Q: The target is the putative bacterioferritin BfrB from Mycobacteriaceae.

Target sequence: MTATDTPKTKFNALLHDQIGHEFTASQQYIAIAAYFDDADLPQLAAHFYKQAVEERNHAMMIVRYLIDRRVSVEIPRWGR

Starting minibinder sequence: SRRRREELERIKALIVAEQREHIGLIRRLMRALKAIDEAIDDDDDDDDEEEVEAIEEAMEILGEINDFRRRNMDVFKVLMDKAIAAAQ

Here is the predicted structure of the unmutated complex.
């Protein structure tokens, strides 16, 4: 049994993990965009640069939600 | 070069379709978070049934997002390879 004691506590832990997932997705879209930019496909690159911004915004929405509920927020470390 | 452009547009459309599903899932999550807040405000903490139900729904949506993202990595890898090949 890996869950915490209450649904609320379990959900907050999942939201913290999700912040990291959203930032990772943003970084993945930047890598995809750079790949297309390097391949001289600028219309595809622009699409993924825009998606990277949107994923970063999704991460920040979750961060704000946790702050508004007065839950301690820790931003996952990138690369370590 | 018309054929190359048409293939790249088709690949772009496939990529956009995958992203549209992801965006829809995120919107569902945001609505679920709002429902949790409203459940807390409505009852003030007396009986957590509405809150628990809303939280459990949000947890299901998180699972769907993560399952979609896991599957999507393979799809994007294939589409990137196709786009590079078409550009050559």
């Amino acid at each position: 049994m890996t869950a915490t004691d209450t649904p609320k506590t379990k959900f907050n832990a999942l939201l913290h993990d999700q912040i990291g997932h959203e930032f990772t997705a943003s970084q993945q879209y930047i890598a995809i965009a750079a790949y297309f930019d390097d391949a001289d496909l600028p219309q595809l690159a622009a699409h993924f640069y825009k998606q990277a911004v949107e994923e970063r915004n999704h991460a920040m929405m979750i961060v704000r939600y946790l702050i508004d509920r007065r839950v301690s927020v820790e931003i996952p470390r990138w690369g370590r | 070069s018309r054929r190359r452009r048409e293939e790249l547009e088709r690949i772009k459309a496939l990529i956009v379709a995958e992203q549209r599903e992801h965006i829809g899932l995120i919107r569902r999550l945001m609505r679920a978070l709002k429902a949790i807040d409203e459940a807390i405000d409505d009852d003030d903490d007396d009986d957590d049934e509405e809150e628990v139900e809303a939280i459990e729904e949000a947890m299901e949506i998180l699972g769907e997002i993560n399952d979609f993202r896991r599957r999507n990595m393979d799809v994007f890898k294939v589409l990137m390879d196709k786009a590079i090949a078409a550009a050559q």

A: All the structures and outcomes discussed here are computed predictions, and none comes from an experiment.

Q: The first mutant combines I26V, E51D and R69W. Binder I26 rests on target H58, binder E51 forms a salt bridge with target K8, and binder R69 pairs with target E22 and E55 while touching A25. What happens?

A: Computed binding goes down, so the starting sequence remains the working design. The mutant has no reliable placement on the target. Losing arginine's charge pairs may contribute, but the three substitutions cannot be separated.

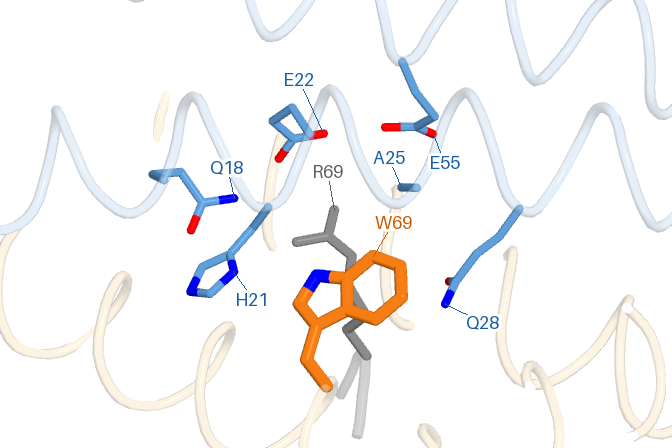
Binder R69W near target E22, A25 and E55, with the old side chain gray, the new one orange and target residues blue. The close-ups each come from a single predicted structure, whose polar contacts are dashed; some don't hold up in repeat predictions, and the text doesn't count them.

Q: What about I26L, A58R and R69F? Binder I26 contacts target H58, binder A58 lies against target F11, and binder R69 has its salt bridges to target E22 and E55.

A: Predicted affinity falls, and the mutant is dropped. Its position on the target is uncertain. Crowding a bulky, charged arginine against target F11 could be costly, as could giving up the salt bridges.

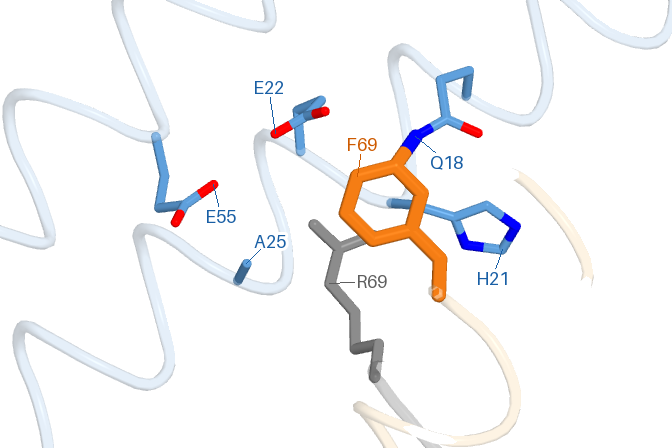
Binder R69F with target Q18, H21, E22, A25 and E55.

Q: Next come L29F, N66V and I84L. Binder L29 grazes target I62, binder N66 hydrogen-bonds to target Q18, and binder I84 leans on target Y35. How does this mutant fare?

A: Computed binding is about the same, and none is kept. Binder F29 reaches target F11 and L15, and binder L84 still meets target Y35. However, valine cannot make asparagine's hydrogen bond, and binder L62 loses target F11, so gains and losses may cancel.

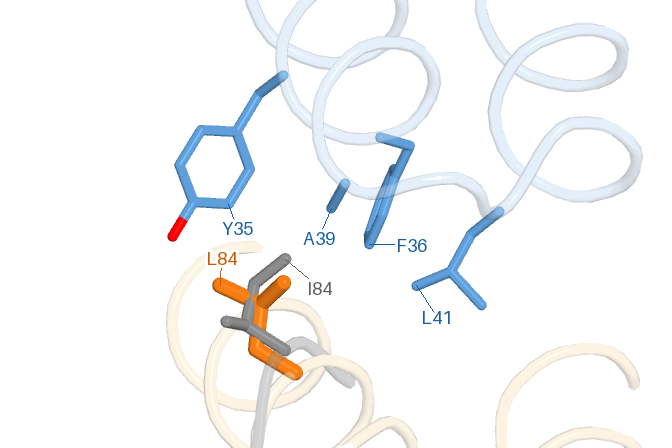
Binder I84L beside target Y35, F36, A39 and L41.

Q: Binder I23 only brushes target E54. What does I23H do?

A: The predicted effect is neutral, so isoleucine stays. Histidine makes fuller contact with target E54, but without a hydrogen bond or salt bridge, that contact apparently adds little.

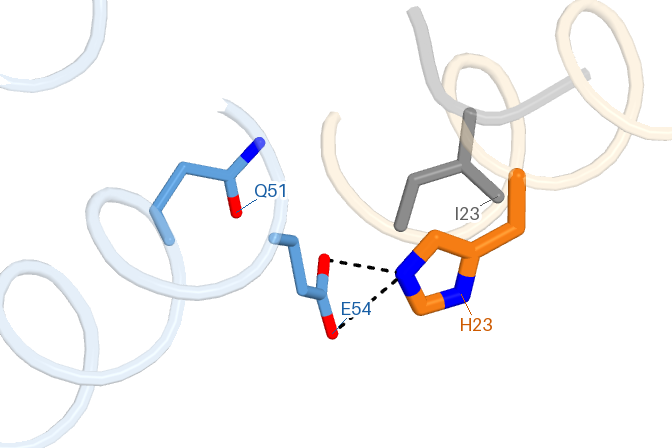
Binder I23H near target Q51 and E54.

Q: And R69Y alone, replacing the binder arginine that pairs with target E22 and E55 and touches A25?

A: The predicted effect is negative, and the working design keeps arginine. No dependable bound arrangement emerges. In this sequence, tyrosine presumably fails to make up for the lost salt bridges.

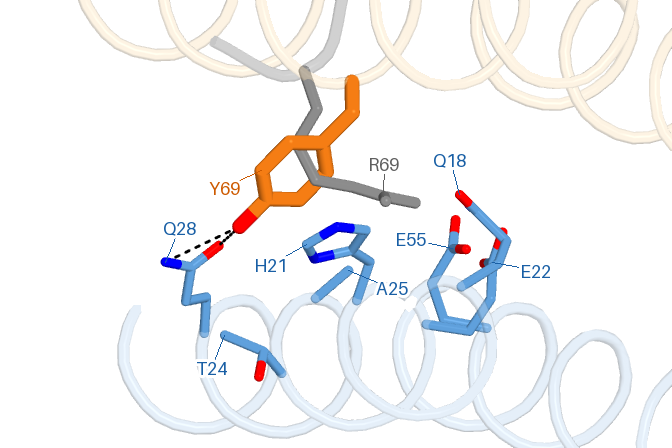
Binder R69Y among target H21, E22, A25 and E55.

Q: Binder M59 lies against target K10, F11 and L14. What comes of M59L?

A: Computed binding goes down, and leucine is rejected. The complex is too uncertain for contacts to explain why. Both side chains are hydrophobic, but branched leucine may fit here less easily than a flexible chain.

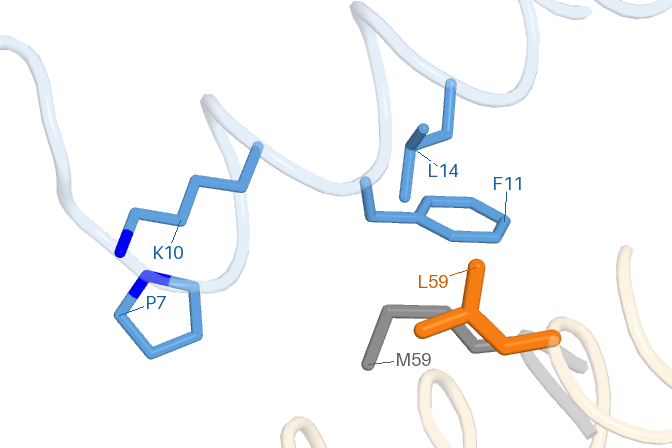
Binder M59L with target P7, K10, F11 and L14.

Q: Another mutant carries L8K, I26Q and I36F. The original binder residues touch target L41, H58 and F11, respectively. What is the result?

A: Predicted affinity falls, leaving the working design as it is. The mutant cannot be placed with confidence. Two hydrophobic side chains turn polar and a third grows larger, and any of these changes could disturb the fit.

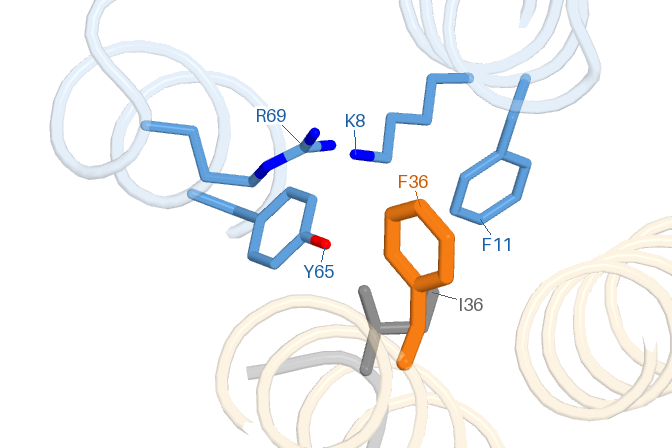
Binder I36F near target K8, F11, Y65 and R69.

Q: Near the binder's C-terminus, A87 meets target L41. How does A87M compare?

A: Computed binding holds steady, and alanine remains. Methionine touches the same target leucine, so its extra length seems to find nothing useful.

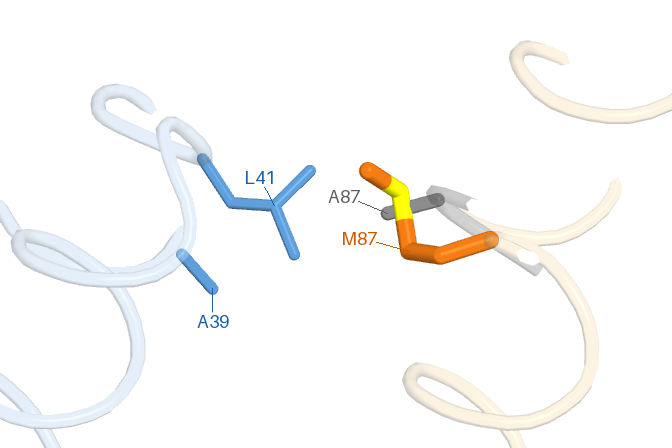
Binder A87M beside target A39 and L41.

Q: K12E reverses a charge in the binder's first helix, where K12 makes only glancing contact with target L44. What follows?

A: Predicted affinity rises sharply, and K12E enters the working design. Glutamate settles against target L44 and H47 and hydrogen-bonds to H47. Binder Q19 also moves its hydrogen bond from target Q51 to the backbone of H47. The gain could come from these contacts, from removing a poorly suited lysine, or from both.

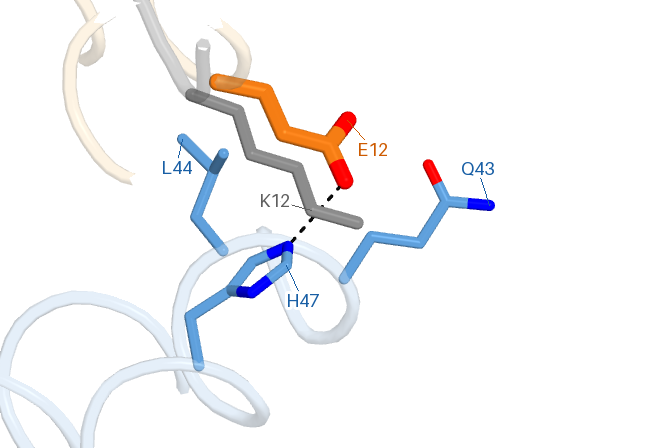
Binder K12E with target Q43, L44 and H47.

Q: Now take E12A, Q19L and N72Q. Binder E12 and Q19 both hydrogen-bond to target H47, and binder N72 does so to target Y29. Where does that lead?

A: To roughly unchanged computed binding, so the mutant is set aside. Binder A12 hardly reaches target L44 and H47, binder L19 lies against target Y29, H47 and Q51, and binder Q72 preserves the bond to target Y29. Leucine's packing may offset the loss of glutamate, or much of the earlier gain may reflect simply removing lysine.

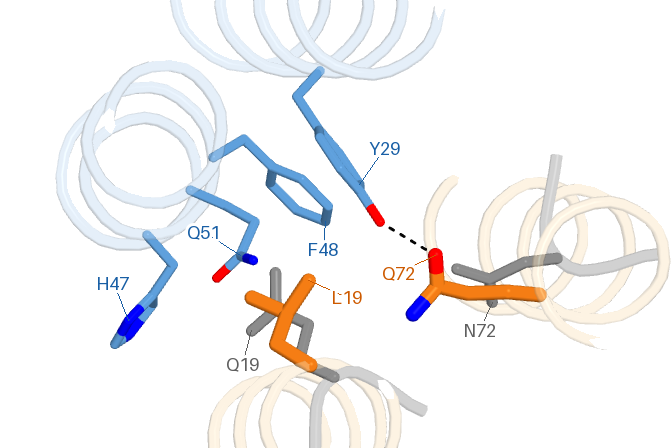
Binder Q19L and N72Q near target Y29, H47, F48 and Q51.

Q: What about Q19F by itself, at the binder glutamine that bonds to the backbone of target H47?

A: The predicted effect is positive, and Q19F is carried forward. The ring nestles among target Y29, H47, F48 and Q51, while binder M73 shifts from target Y29 to I32. Burying a hydrophobic ring among aromatic neighbours probably outweighs the lost hydrogen bond.

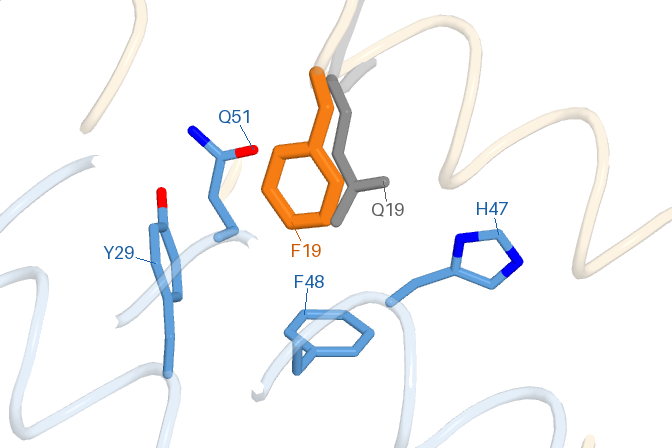
Binder Q19F among target Y29, H47, F48 and Q51.

Q: Binder I26 rests on target H58. What does I26F change?

A: Predicted affinity stays about level, so this mutant is not adopted. Phenylalanine spans target H58, M61 and I62, but binder H22 loses its packing against target E55, which may offset the broader contact.

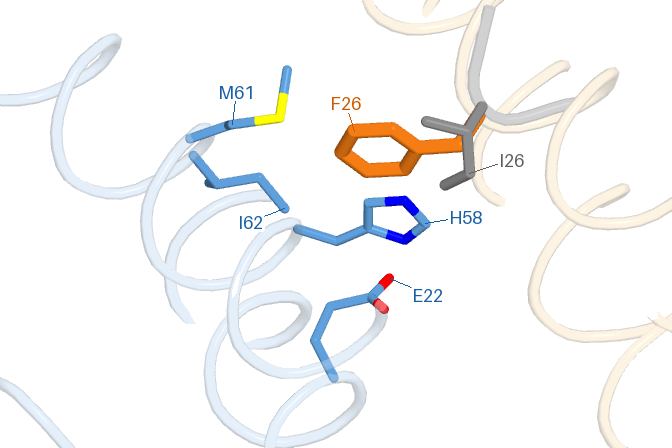
Binder I26F with target E22, H58, M61 and I62.

Q: And D37A, given that binder D37 hydrogen-bonds to target Y65?

A: There is no clear predicted effect, and aspartate stays. Alanine gives up the bond and just skims target R69, which suggests that the bond contributes little in this design.

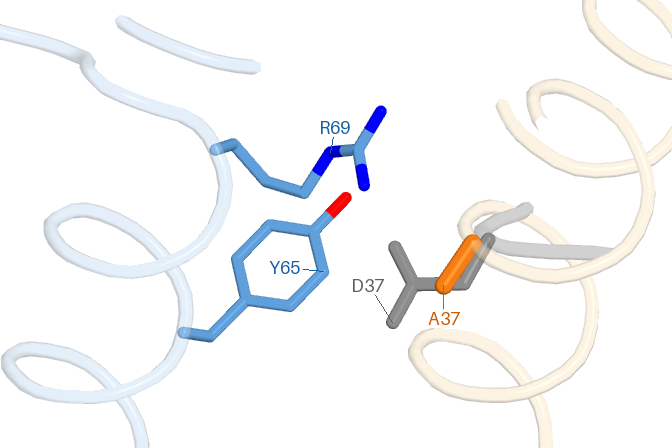
Binder D37A beside target Y65 and R69.

Q: Consider I26F, M59E and R69F together. Binder I26 touches target H58, binder M59 touches target K10, F11 and L14, and binder R69 forms salt bridges with target E22 and E55. What happens?

A: Computed binding goes up, and all three join the working design. Binder F26 covers target H58, M61 and I62, binder E59 retains target F11 and L14, and binder F69 lies across target H21, E22, A25 and E55.

Broader packing may compensate for the salt bridges, but no single substitution can take the credit. I26F alone is neutral, and computed binding goes down in each earlier mutant with an aromatic residue at binder position 69, including phenylalanine. The surrounding sequence therefore seems to matter.

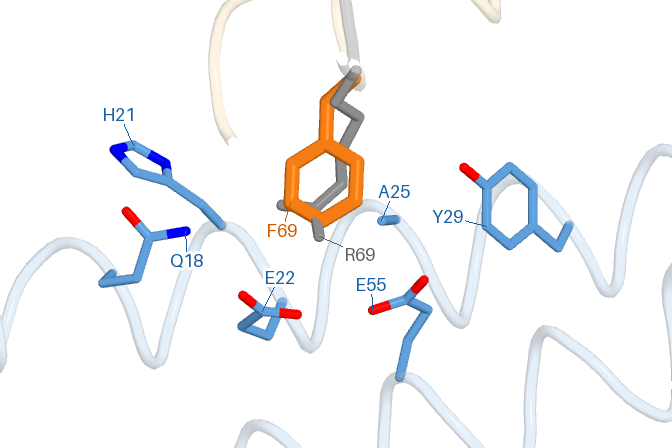
Binder R69F near target H21, E22, A25, Y29 and E55.

Q: In the binder's second helix, V52 contacts target P7. How does V52I fare?

A: Predicted affinity is essentially unchanged, and valine is retained. Isoleucine makes no consistent contact with the target, so this position appears to be peripheral.

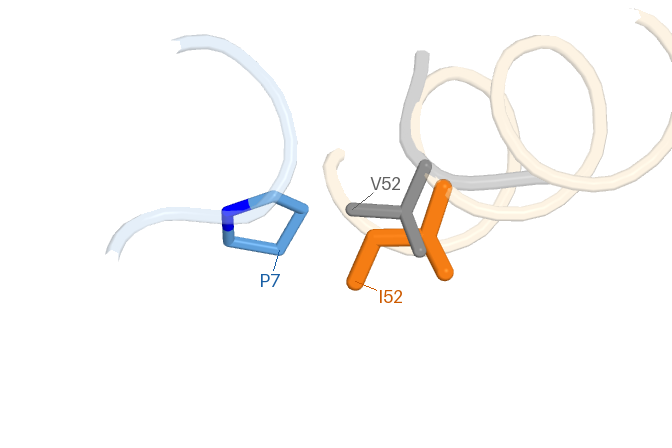
Binder V52I beside target P7.

Q: Binder L62 sits against target L14, L15 and Q18. What is the effect of L62F?

A: The predicted effect is negative, so leucine stays. The ring keeps those neighbours and adds target F11, but binder I55 loses target P7 and K8. The extra bulk may push the adjoining stretch of helix away.

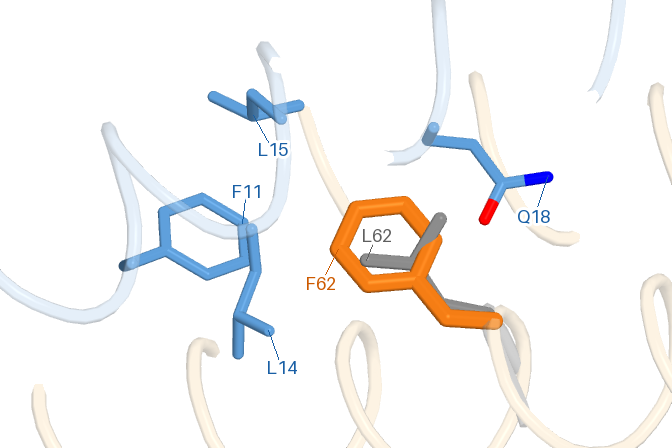
Binder L62F among target F11, L14, L15 and Q18.

Q: What about F76E, where the binder's phenylalanine meets target Y29, I32 and F48?

A: Predicted affinity falls, and the substitution is discarded. Glutamate reaches the same residues, while binder M73 loses target I32. The likely cost is burying a charge in a hydrophobic patch with no positive partner.

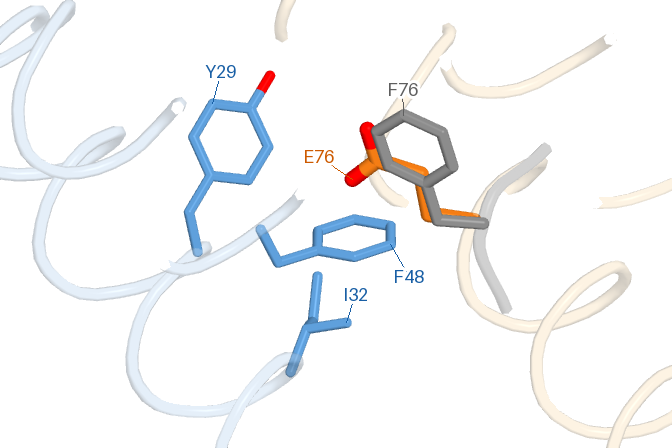
Binder F76E with target Y29, I32 and F48.

Q: The next mutant has F19Y, D37E and A83M. Binder F19 contacts target Y29, F48 and Q51, and binder A83 touches target F36. Binder D37 hydrogen-bonds to target Y65 and now also forms a salt bridge with target R69. How does it compare?

A: Computed binding goes down, and none is kept. Binder Y19 faces target K50, Q51 and E54, binder E37 merely touches target Y65, and binder M83 moves to target L41. Binder I11 gains target L44, but binder V16 and A87 lose target H47 and L41, respectively. Tyrosine's hydroxyl may draw the ring out of its aromatic surroundings, though the other substitutions could equally be responsible.

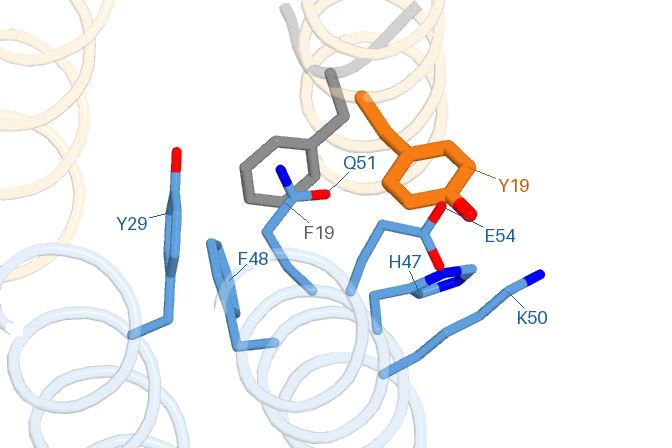
Binder F19Y near target Y29, F48, K50, Q51 and E54.

Q: Binder I84 leans on target Y35. What does I84V do?

A: Computed binding shows little change, and isoleucine remains. Valine keeps the contact, as leucine does in an earlier mutant, so target Y35 seems to accept several aliphatic shapes.

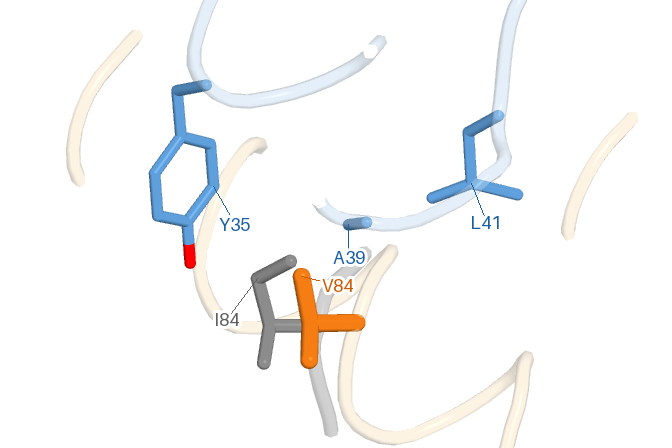
Binder I84V beside target Y35, A39 and L41.

Q: Which design is best overall?

A: The working design with K12E, Q19F, I26F, M59E and R69F, whose predicted affinity is far above that of the start.

Final sequence: SRRRREELERIEALIVAEFREHIGLFRRLMRALKAIDEAIDDDDDDDDEEEVEAIEEAEEILGEINDFFRRNMDVFKVLMDKAIAAAQ

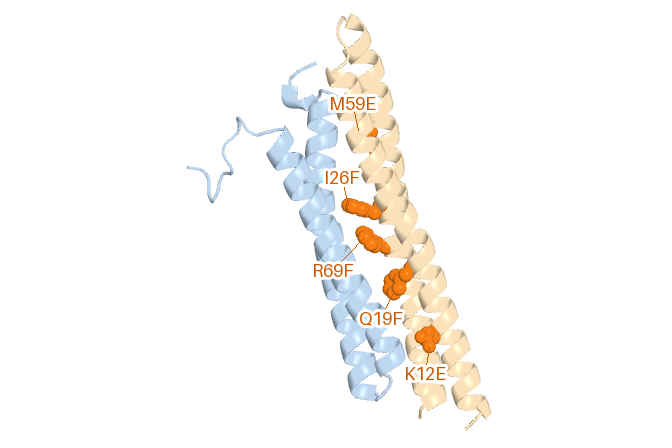
The whole final complex, with the target pale blue, the binder pale orange and side chains that differ from the start as orange spheres.

Q: What does this target want from a binder?

A: The predictions favor hydrophobic rings against target Y29 and F48, supplied by phenylalanines at binder positions 19 and 76. Beside target L44 and H47, they strongly favor glutamate over lysine at binder position 12, although alanine is tolerated in one combination.

They also favor binder F26, E59 and F69 as a set, with the rings covering the target around H58 and E22. Around target F11, L14 and L15, the best design uses aliphatic side chains at binder positions 33, 36, 55, 58 and 62. Binder M80, A83 and I84 cover the patch at target Y35 and F36. Binder positions 23, 37, 52, 84 and 87 each tolerate the single substitution tried.

The predictions argue against a buried negative charge at binder position 76, phenylalanine's bulk at 62, leucine for methionine at 59, and tyrosine as a lone replacement for arginine at 69. Larger side chains appear to help only when their chemistry suits the patch and the neighbouring contacts largely survive.